Mutating a nanobody against a Microbacteriaceae ATP-binding protein

The target is an ATP-binding protein from Microbacteriaceae, possibly one domain of a longer chain. Its site combines helical surface, a neighbouring strand and adjoining loops. All structures and binding effects here are model predictions, not experimental findings.

Target sequence: MSAARTEFDVPATVESLDVVQDRFAVWWDALGIDDVRLRFGLETALAEIAANIVEHTRRTDREAGRGYTVVLDATADELVAVLTDNGRPADVDLRAVTMADVDEESGRGLALAIAALDRLEHRHEDGHNIWTLACSR

The binder is a 119-residue nanobody, numbered sequentially rather than by an antibody scheme.

Starting sequence: QVQLVESGGGLVQAGGSLRLSCAASGSISIINGQGWYRQAPGKQRELVATIILSGSTVYADSVKGRFTISRDNAKNTVYLQMNSLKPEDTAVYYCRHLIQTGGVLRAYWGQGTQVTVSS

In silico complex, binder last:
Amino acid sequence: MSAARTEFDVPATVESLDVVQDRFAVWWDALGIDDVRLRFGLETALAEIAANIVEHTRRTDREAGRGYTVVLDATADELVAVLTDNGRPADVDLRAVTMADVDEESGRGLALAIAALDRLEHRHEDGHNIWTLACSR
Amino acid sequence: QVQLVESGGGLVQAGGSLRLSCAASGSISIINGQGWYRQAPGKQRELVATIILSGSTVYADSVKGRFTISRDNAKNTVYLQMNSLKPEDTAVYYCRHLIQTGGVLRAYWGQGTQVTVSS
């Protein structure tokens, strides 16, 4: 069985965004999927959610030790990312990957992310924000 | 419950044009993205064009300059104007809307419409 699932923890900091991107790349390469647009779309969506966690933590809770867990999982039909933090309830609108500040290059990346996603969900449960991204493979 | 209704496919000679339409109806809060995909026999489904809430668009390289995606937000409808059609554009075309329903963004797909371009 290939390494279809990976899980890792990172601090909720800007520096950790590079770790998430690096771990995504390793996971993606292990899957052997030859679909550049799907990769870019899922990778961009993941980066946007991770950045939202960092910004939410910065805005509402500056305590040391805040972090989040990333699970990347590939099934026969779906690629799924689940991000779980330990922050205060986020009131960020899930559909507000905000359009207000998007330049043309960022807008194309967001358009590809939107094109890749089948579902984006957020809930807060038992002291954790839980973000789920799913797309068809 | 959301339903998508596609129209505009058919048979056309190379060099011709078609305009696809896809209207979403039902319990719709916000449409975050709309797009068109196609699948030819024996091939993977591919993105043709997408447009998001901001108006930003992406096109497949094979259709740039020939196809134009547009929308009518009042009618929850996305369009694909397909000009200078080639036999290699032959495929089933699927519309897609990414729609918020409650607290969840979810993709909805049409059943597909056949486009056939004869040489």
């Amino acid at each position: 069985m290939s390494a279809a699932r990976t899980e890792f923890d990172v601090p909720a900091t800007v520096e950790s965004l590079d770790v998430v991107q690096d771990r995504f790349a390793v996971w993606w390469d292990a899957l052997g999927i030859d679909d550049v647009r799907l990769r870019f779309g899922l990778e961009t969506a993941l980066a946007e959610i991770a950045a939202n966690i960092v910004e939410h933590t910065r805005r509402t809770d500056r305590e040391a030790g805040r972090g989040y867990t990333v699970v990347l999982d590939a099934t026969a039909d779906e690629l799924v990312a689940v991000l779980t933090d330990n922050g205060r309830p986020a009131d960020v609108d899930l559909r507000a990957v905000t359009m207000a500040d998007v330049d043309e290059e960022s807008g194309r990346g967001l358009a590809l992310a939107i094109a890749a996603l089948d579902r984006l969900e957020h809930r807060h449960e038992d002291g954790h924000n839980i973000w789920t991204l799913a797309c068809s493979r | 419950q959301v339903q998508l209704v596609e129209s505009g496919g058919g048979l056309v000679q190379a060099g011709g044009s078609l305009r696809l339409s896809c209207a979403a109806s039902g319990s719709i809060s916000i449409i975050n993205g709309q797009g068109w995909y196609r699948q030819a026999p024996g091939k993977q489904r591919e993105l043709v064009a997408t447009i998001i809430l901001s108006g930003s668009t992406v096109y497949a390289d094979s259709v740039k300059g020939r196809f134009t995606i547009s929308r009518d937000n009042a009618k929850n409808t996305v369009y694909l104007q397909m000009n200078s059609l080639k036999p290699e554009d032959t495929a089933v075309y699927y519309c897609r809307h990414l729609i918020q329903t409650g607290g969840v963004l979810r993709a909805y797909w049409g059943q597909g419409t056949q486009v056939t371009v004869s040489s």

Each design is made from the best one so far, called the working design, and compared with it.

Logged Thr50→Gln: predicted affinity for the target worsens. In the starting design, Thr50 of CDR2 rests against the target's helical Ala111 and Ala115. With glutamine, the nanobody has no reliable modelled pose. A longer polar side chain probably fits poorly against two small methyl groups, and Thr50 stays.

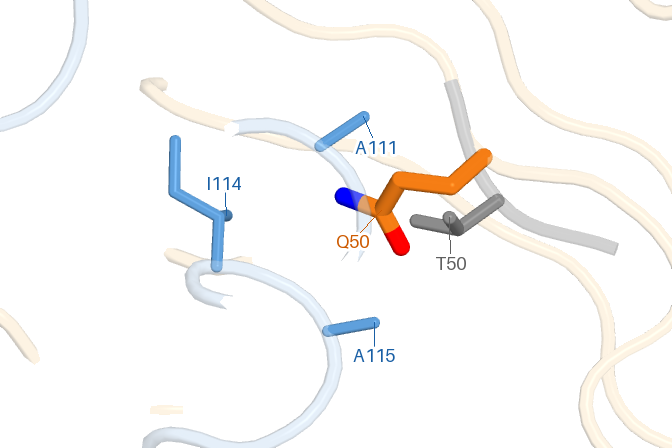
Thr50→Gln near target Ala111, Ile114 and Ala115, with the old side chain gray, the new one orange and target residues blue. Throughout, dashed lines are the polar contacts of just the one model drawn; the description keeps to bonds found in a majority of the models.

With Thr50→Val, predicted binding stays about where it was. Valine keeps the contact with target Ala111 and loses the one with Ala115. It has nearly the shape of threonine, with a methyl replacing the hydroxyl, which suggests that size matters more here than hydrogen bonding. The working design is unchanged.

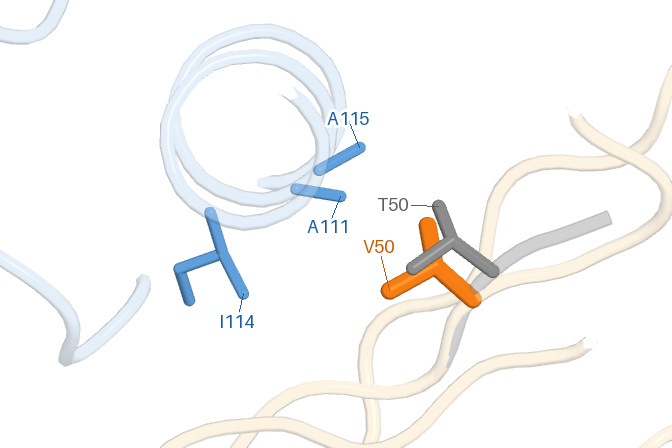
Thr50→Val beside target Ala111, Ile114 and Ala115.

The binder with Val104→Ile is a comparable predicted hit to the working design. Val104, in CDR3, lies against Arg119 and Glu121 of the target strand, while isoleucine touches only Glu121. An extra carbon seems to offer little between these charged residues, so the mutation is set aside.

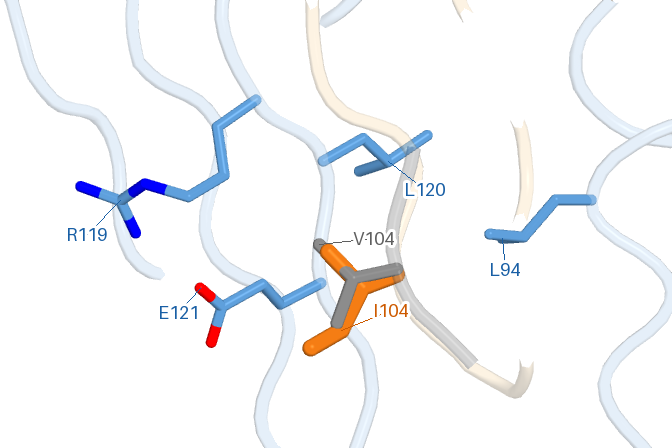
Val104→Ile with target Arg119, Leu120 and Glu121.

For Leu98→Phe, the predicted outcome is a gain of affinity. Leu98 of CDR3 contacts target Ile114, and phenylalanine keeps that contact while also reaching Leu117. The broad ring plausibly covers more of this hydrophobic patch. Phe98 enters the working design.

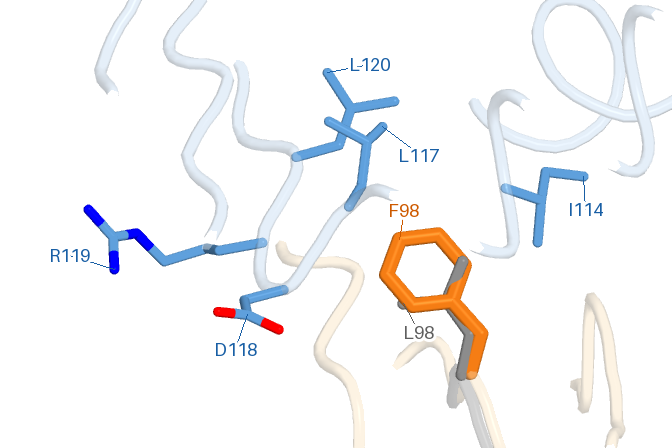
Leu98→Phe with target Ile114, Leu117 and Leu120.

Logged Gly103→Ser: computed affinity is essentially maintained. Gly103 of CDR3 only grazes target Leu94, Leu120, Glu121 and His122. Serine forms a backbone-to-backbone hydrogen bond with His122, but the added bond brings no clear benefit, and the working design keeps glycine.

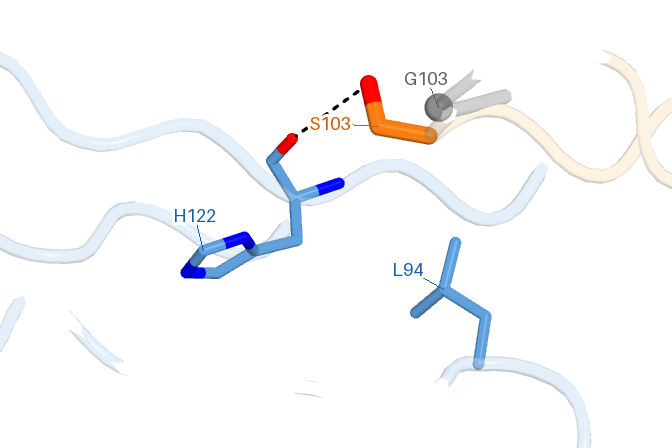
Gly103→Ser near target Leu94 and His122.

Predicted binding holds roughly steady with Val104→Asp. Aspartate gives up valine's contact with target Arg119 and stays against Glu121, putting two negative charges close together. Meanwhile, binder Arg106 gains a salt bridge to Glu121. The repulsion and attraction may offset each other, and Val104 remains.

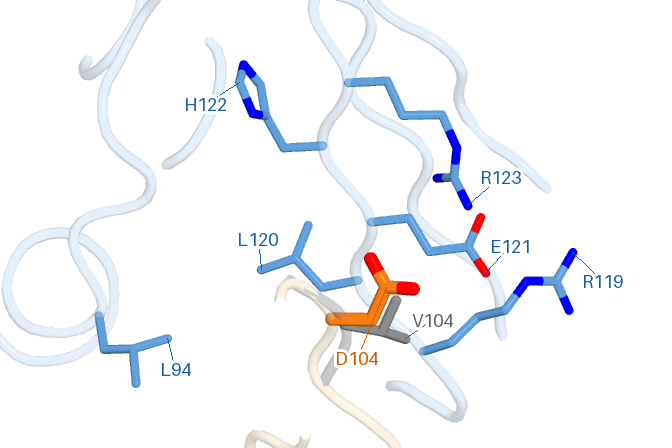
Val104→Asp with target Arg119, Glu121 and His122.

The binder with Phe98→Ile is predicted to be a far weaker hit than the working design. The ring had spanned target Ile114 and Leu117, and with isoleucine no dependable pose emerges. Leucine supported a pose here, so hydrophobicity alone seems insufficient: isoleucine both lacks the ring's reach and branches close to the backbone. Phe98 stays.

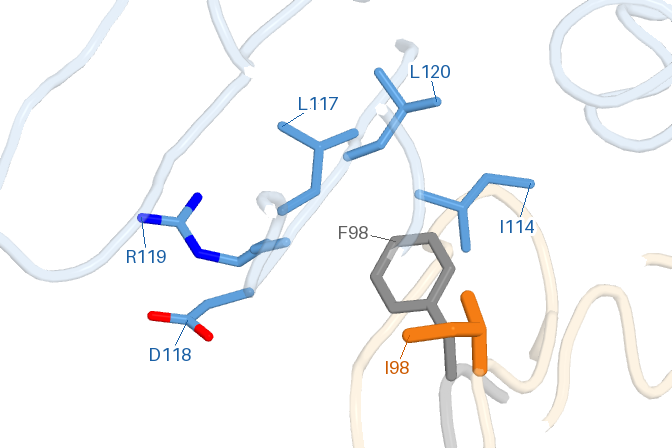
Phe98→Ile with target Ile114, Leu117 and Leu120.

For Leu105→Ala, the prediction is a gain of affinity. Leu105 of CDR3 presses on target Leu94 and Leu120 and makes a backbone hydrogen bond with Leu120. Alanine retains only the bond, and the contact with target Arg119 passes from binder Val104 to Arg106. Losing hydrophobic contacts does not readily explain a gain, though a smaller side chain may let CDR3 settle more comfortably along the strand. Ala105 is carried forward.

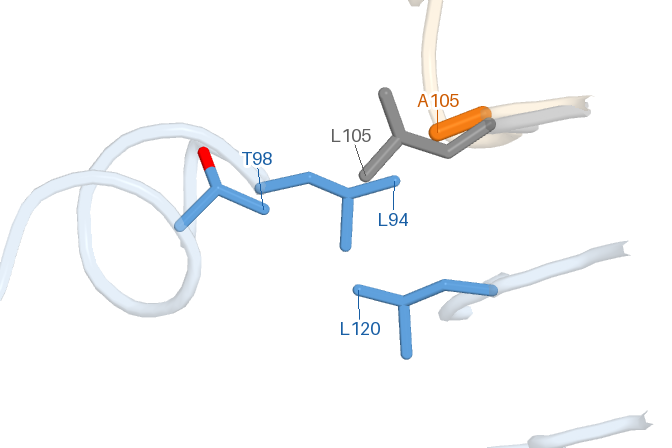
Leu105→Ala with target Leu94, Thr98 and Leu120.

Logged Val104→Asp, now alongside Ala105: predicted affinity improves. Valine at this stage touches only target Glu121. Aspartate keeps that contact and adds a hydrogen bond to the backbone of target His122, while binder Gly103 loses its own bond to that residue. Elsewhere, binder Asn32 gains a contact with target Leu94, Ser54 one with Met99, and Arg96 a hydrogen bond to the Ala115 backbone.

The same mutation was neutral beside Leu105, so the smaller neighbour may allow the carboxylate to reach the target backbone. Asp104 joins the working design.

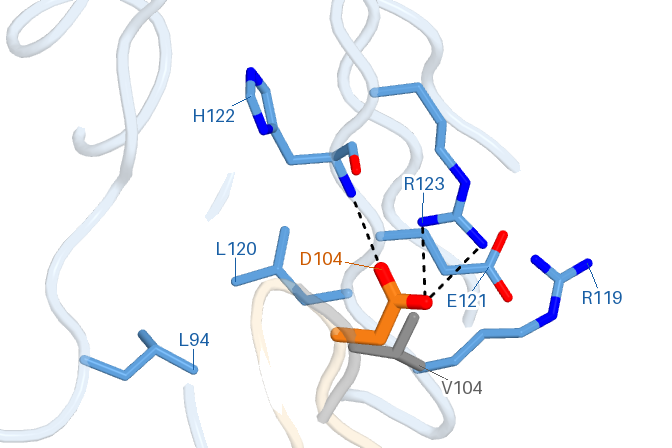
Val104→Asp with target Leu120, Glu121 and His122.

With Arg96→Asp and Phe98→Leu together, predicted binding falls sharply. Arg96 of CDR3 had hydrogen-bonded to the backbone of target Ile114, Ala115 and Leu117, and Phe98 had come to touch Leu94, Ile114, Leu117 and Arg119. The double mutant has no trustworthy pose.

Arginine suits the carbonyl oxygens exposed where a helix ends, whereas aspartate is short and cannot donate those bonds. Leucine was also the less favored residue at 98 earlier, so the loss cannot be divided between the mutations. Neither is kept.

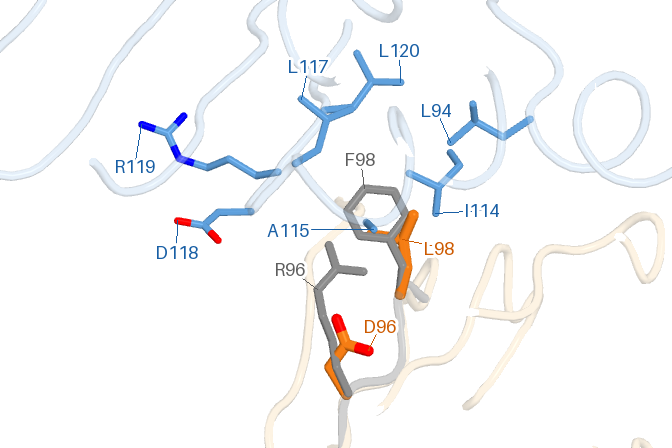
Arg96→Asp and Phe98→Leu, laid onto the earlier design's pose, with target Ile114, Ala115 and Leu117.

The binder with Asn32→Ile and Gly103→Ser is a stronger predicted hit than the working design. Asn32 of CDR1 touches target Leu94 and Thr98 and hydrogen-bonds to Thr98. Isoleucine gives up the bond, keeps both contacts and adds Ile114, a sensible match for a largely nonpolar surface. Ser103 turns glycine's glancing approach into packing and a backbone hydrogen bond with target His122.

Binder Gln100 also gains a bond to the target's Leu94 backbone, while the Phe98 contact with target Arg119 and the Arg106 salt bridge disappear. Serine alone was neutral, but in a different CDR3 sequence, so the credit belongs to the pair. Both are carried forward.

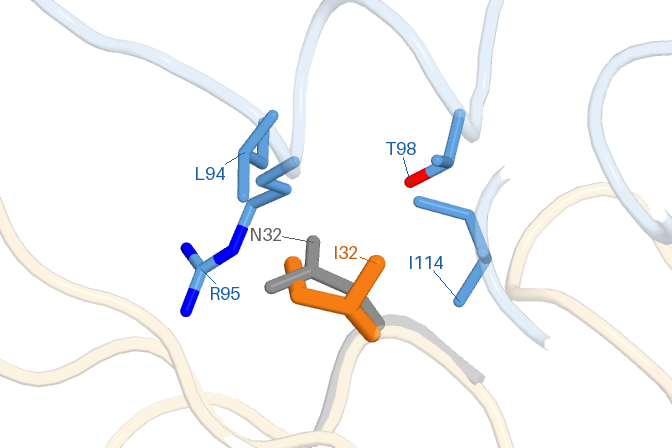
Asn32→Ile with target Leu94, Thr98 and Ile114.

For Ile52→Asp, the predicted outcome is a large loss of affinity. Ile52 of CDR2 covers Leu110, Ala111 and Ile114 on the target helix, and aspartate reaches only Ala111. Binder Ser54, Val58 and Gln100 lose interactions too, and Asp104 and Arg106 each end up near a like charge on the target. Placing a carboxylate against this hydrophobic face is probably costly. Ile52 stays.

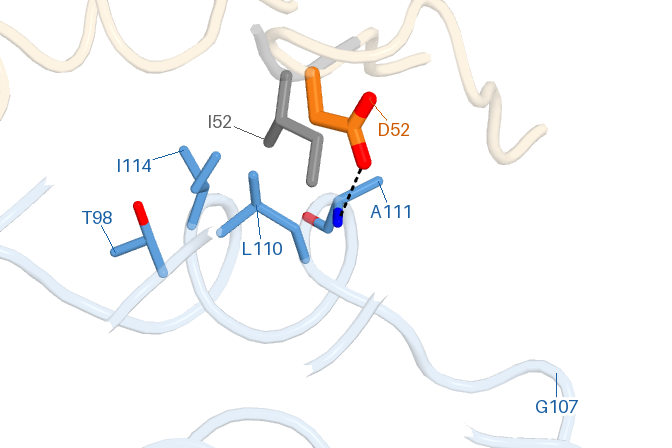
Ile52→Asp with target Leu110, Ala111 and Ile114.

Logged Ser54→Pro: modelled affinity worsens. Ser54 of CDR2 touches target Met99 and makes a backbone hydrogen bond with Thr98. Proline retains the contact but loses the bond, consistent with its lack of an amide hydrogen. Neighbouring binder Leu53 also loses hold of target Arg95 and Met99, suggesting that the rigid ring shifts the loop. A few new contacts elsewhere do not compensate, and serine is retained.

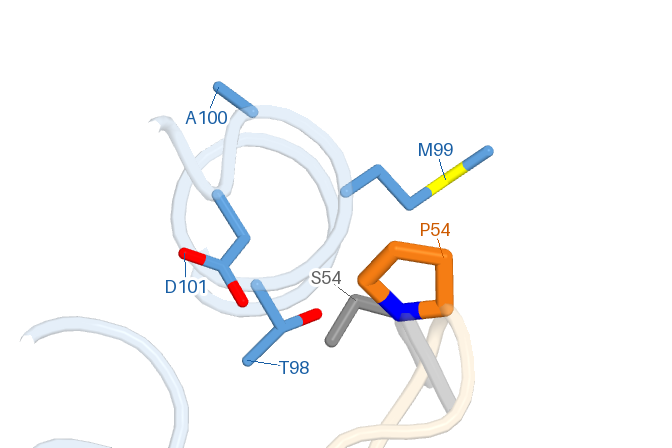
Ser54→Pro with target Thr98, Met99 and Ala100.

Predicted binding goes down with the reversion Asp104→Val. Valine lies against target Arg119 and Glu121 again but cannot make aspartate's hydrogen bond to the His122 backbone. Among other shifts, binder Ile32 loses target Leu94 and Ser54 loses its bond to Thr98. This supports a preference for aspartate once Ala105 is present, and Asp104 stays.

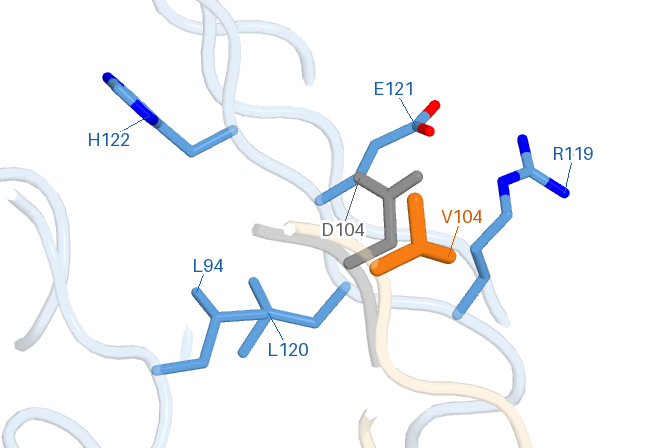
Asp104→Val with target Arg119, Glu121 and His122.

The binder with Ser56→Pro and Gln100→Asp is predicted to be a much weaker hit than the working design. In CDR2, proline touches target Gly107 just as serine did. In CDR3, Gln100 had lain against target Leu94 and hydrogen-bonded to the backbone of Val92 and Leu94, whereas aspartate makes no lasting contact. Binder Asp104 also loses its bond to target His122.

The contacts point toward the loss of glutamine's reach and donor group, but strain from proline cannot be excluded. Both mutations are dropped.

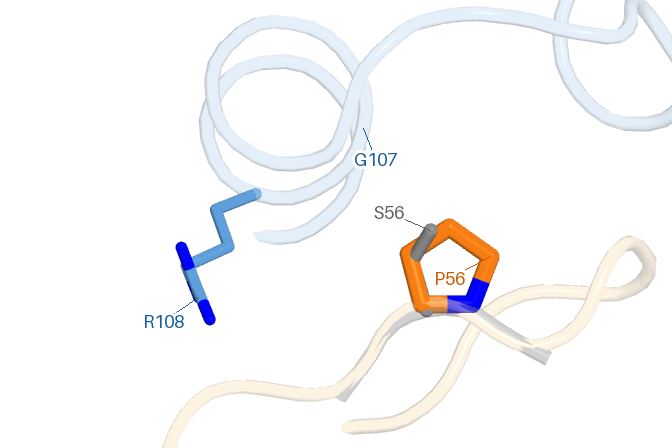
Ser56→Pro beside target Gly107 and Arg108.

For Thr50→Arg, the prediction is a large loss of affinity. Threonine's snug contact with target Ala111 and Ala115 gives way to a complex with no reliable pose. Taken with glutamine and valine, this suggests that the position has room only for a compact side chain. Thr50 remains.

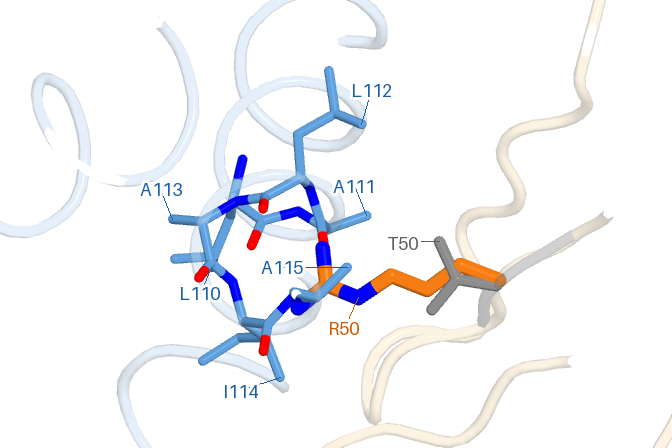
Thr50→Arg, laid onto the earlier design's pose, with target Ala111, Ile114 and Ala115.

Logged Ile30→Leu with Ala107→Pro: predicted affinity worsens greatly. In CDR1, leucine touches target Arg95 as isoleucine did. In CDR3, proline still rests on target Asp118 but loses alanine's backbone hydrogen bond to it, and binder Ile32, Ser54 and Arg106 lose interactions as well. Disrupted pairing with the target strand is a plausible cause, although neither mutation is tested alone. The working design keeps Ile30 and Ala107.

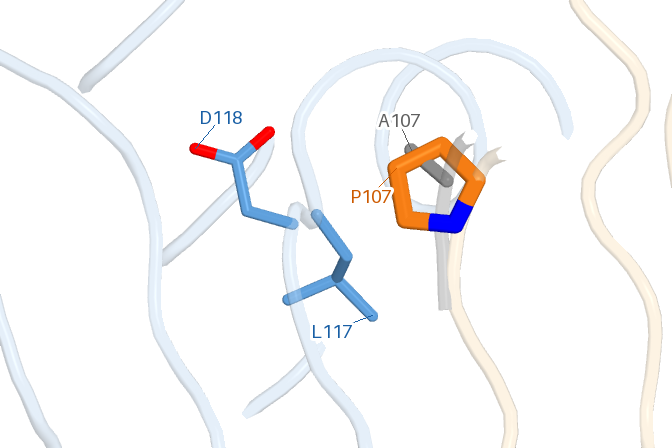
Ala107→Pro beside target Leu117 and Asp118.

The best design overall carries Asn32→Ile, Leu98→Phe, Gly103→Ser, Val104→Asp and Leu105→Ala. It is predicted to bind far better than the starting nanobody, with a confidently modelled interface.

Final sequence: QVQLVESGGGLVQAGGSLRLSCAASGSISIIIGQGWYRQAPGKQRELVATIILSGSTVYADSVKGRFTISRDNAKNTVYLQMNSLKPEDTAVYYCRHFIQTGSDARAYWGQGTQVTVSS

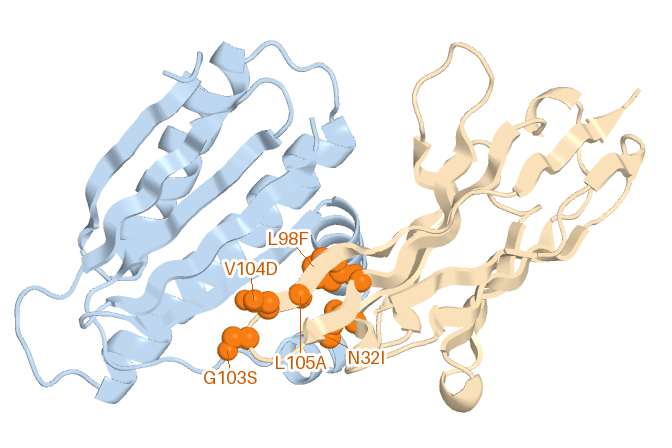
The final complex, with the target pale blue, the binder pale orange and side chains that differ from the start as orange spheres.

The predictions favor a binder that covers the target's hydrophobic surface with well-fitted side chains. That means an aromatic ring at binder position 98 over target Ile114 and Leu117, isoleucine at 52 against Leu110, Ala111 and Ile114, and compact threonine or valine at 50. Isoleucine at 32, against target Leu94, Thr98 and Ile114, is favored in combination with Ser103.

They also favor hydrogen bonds to the target's backbone. Binder Ser103, Ala105 and Ala107 pair with target His122, Leu120 and Asp118, with a small side chain preferred at 105 and, beside it, aspartate at 104. Binder Ser54 bonds to target Thr98. The long donors Arg96 and Gln100 reach the backbone around target Ile114 and Leu94 respectively, though each is mutated only as part of a pair.

The predictions argue against long polar side chains at 50, negative charge at 52, isoleucine at 98, and proline where the binder's backbone bonds to the target, as at 54 and probably 107.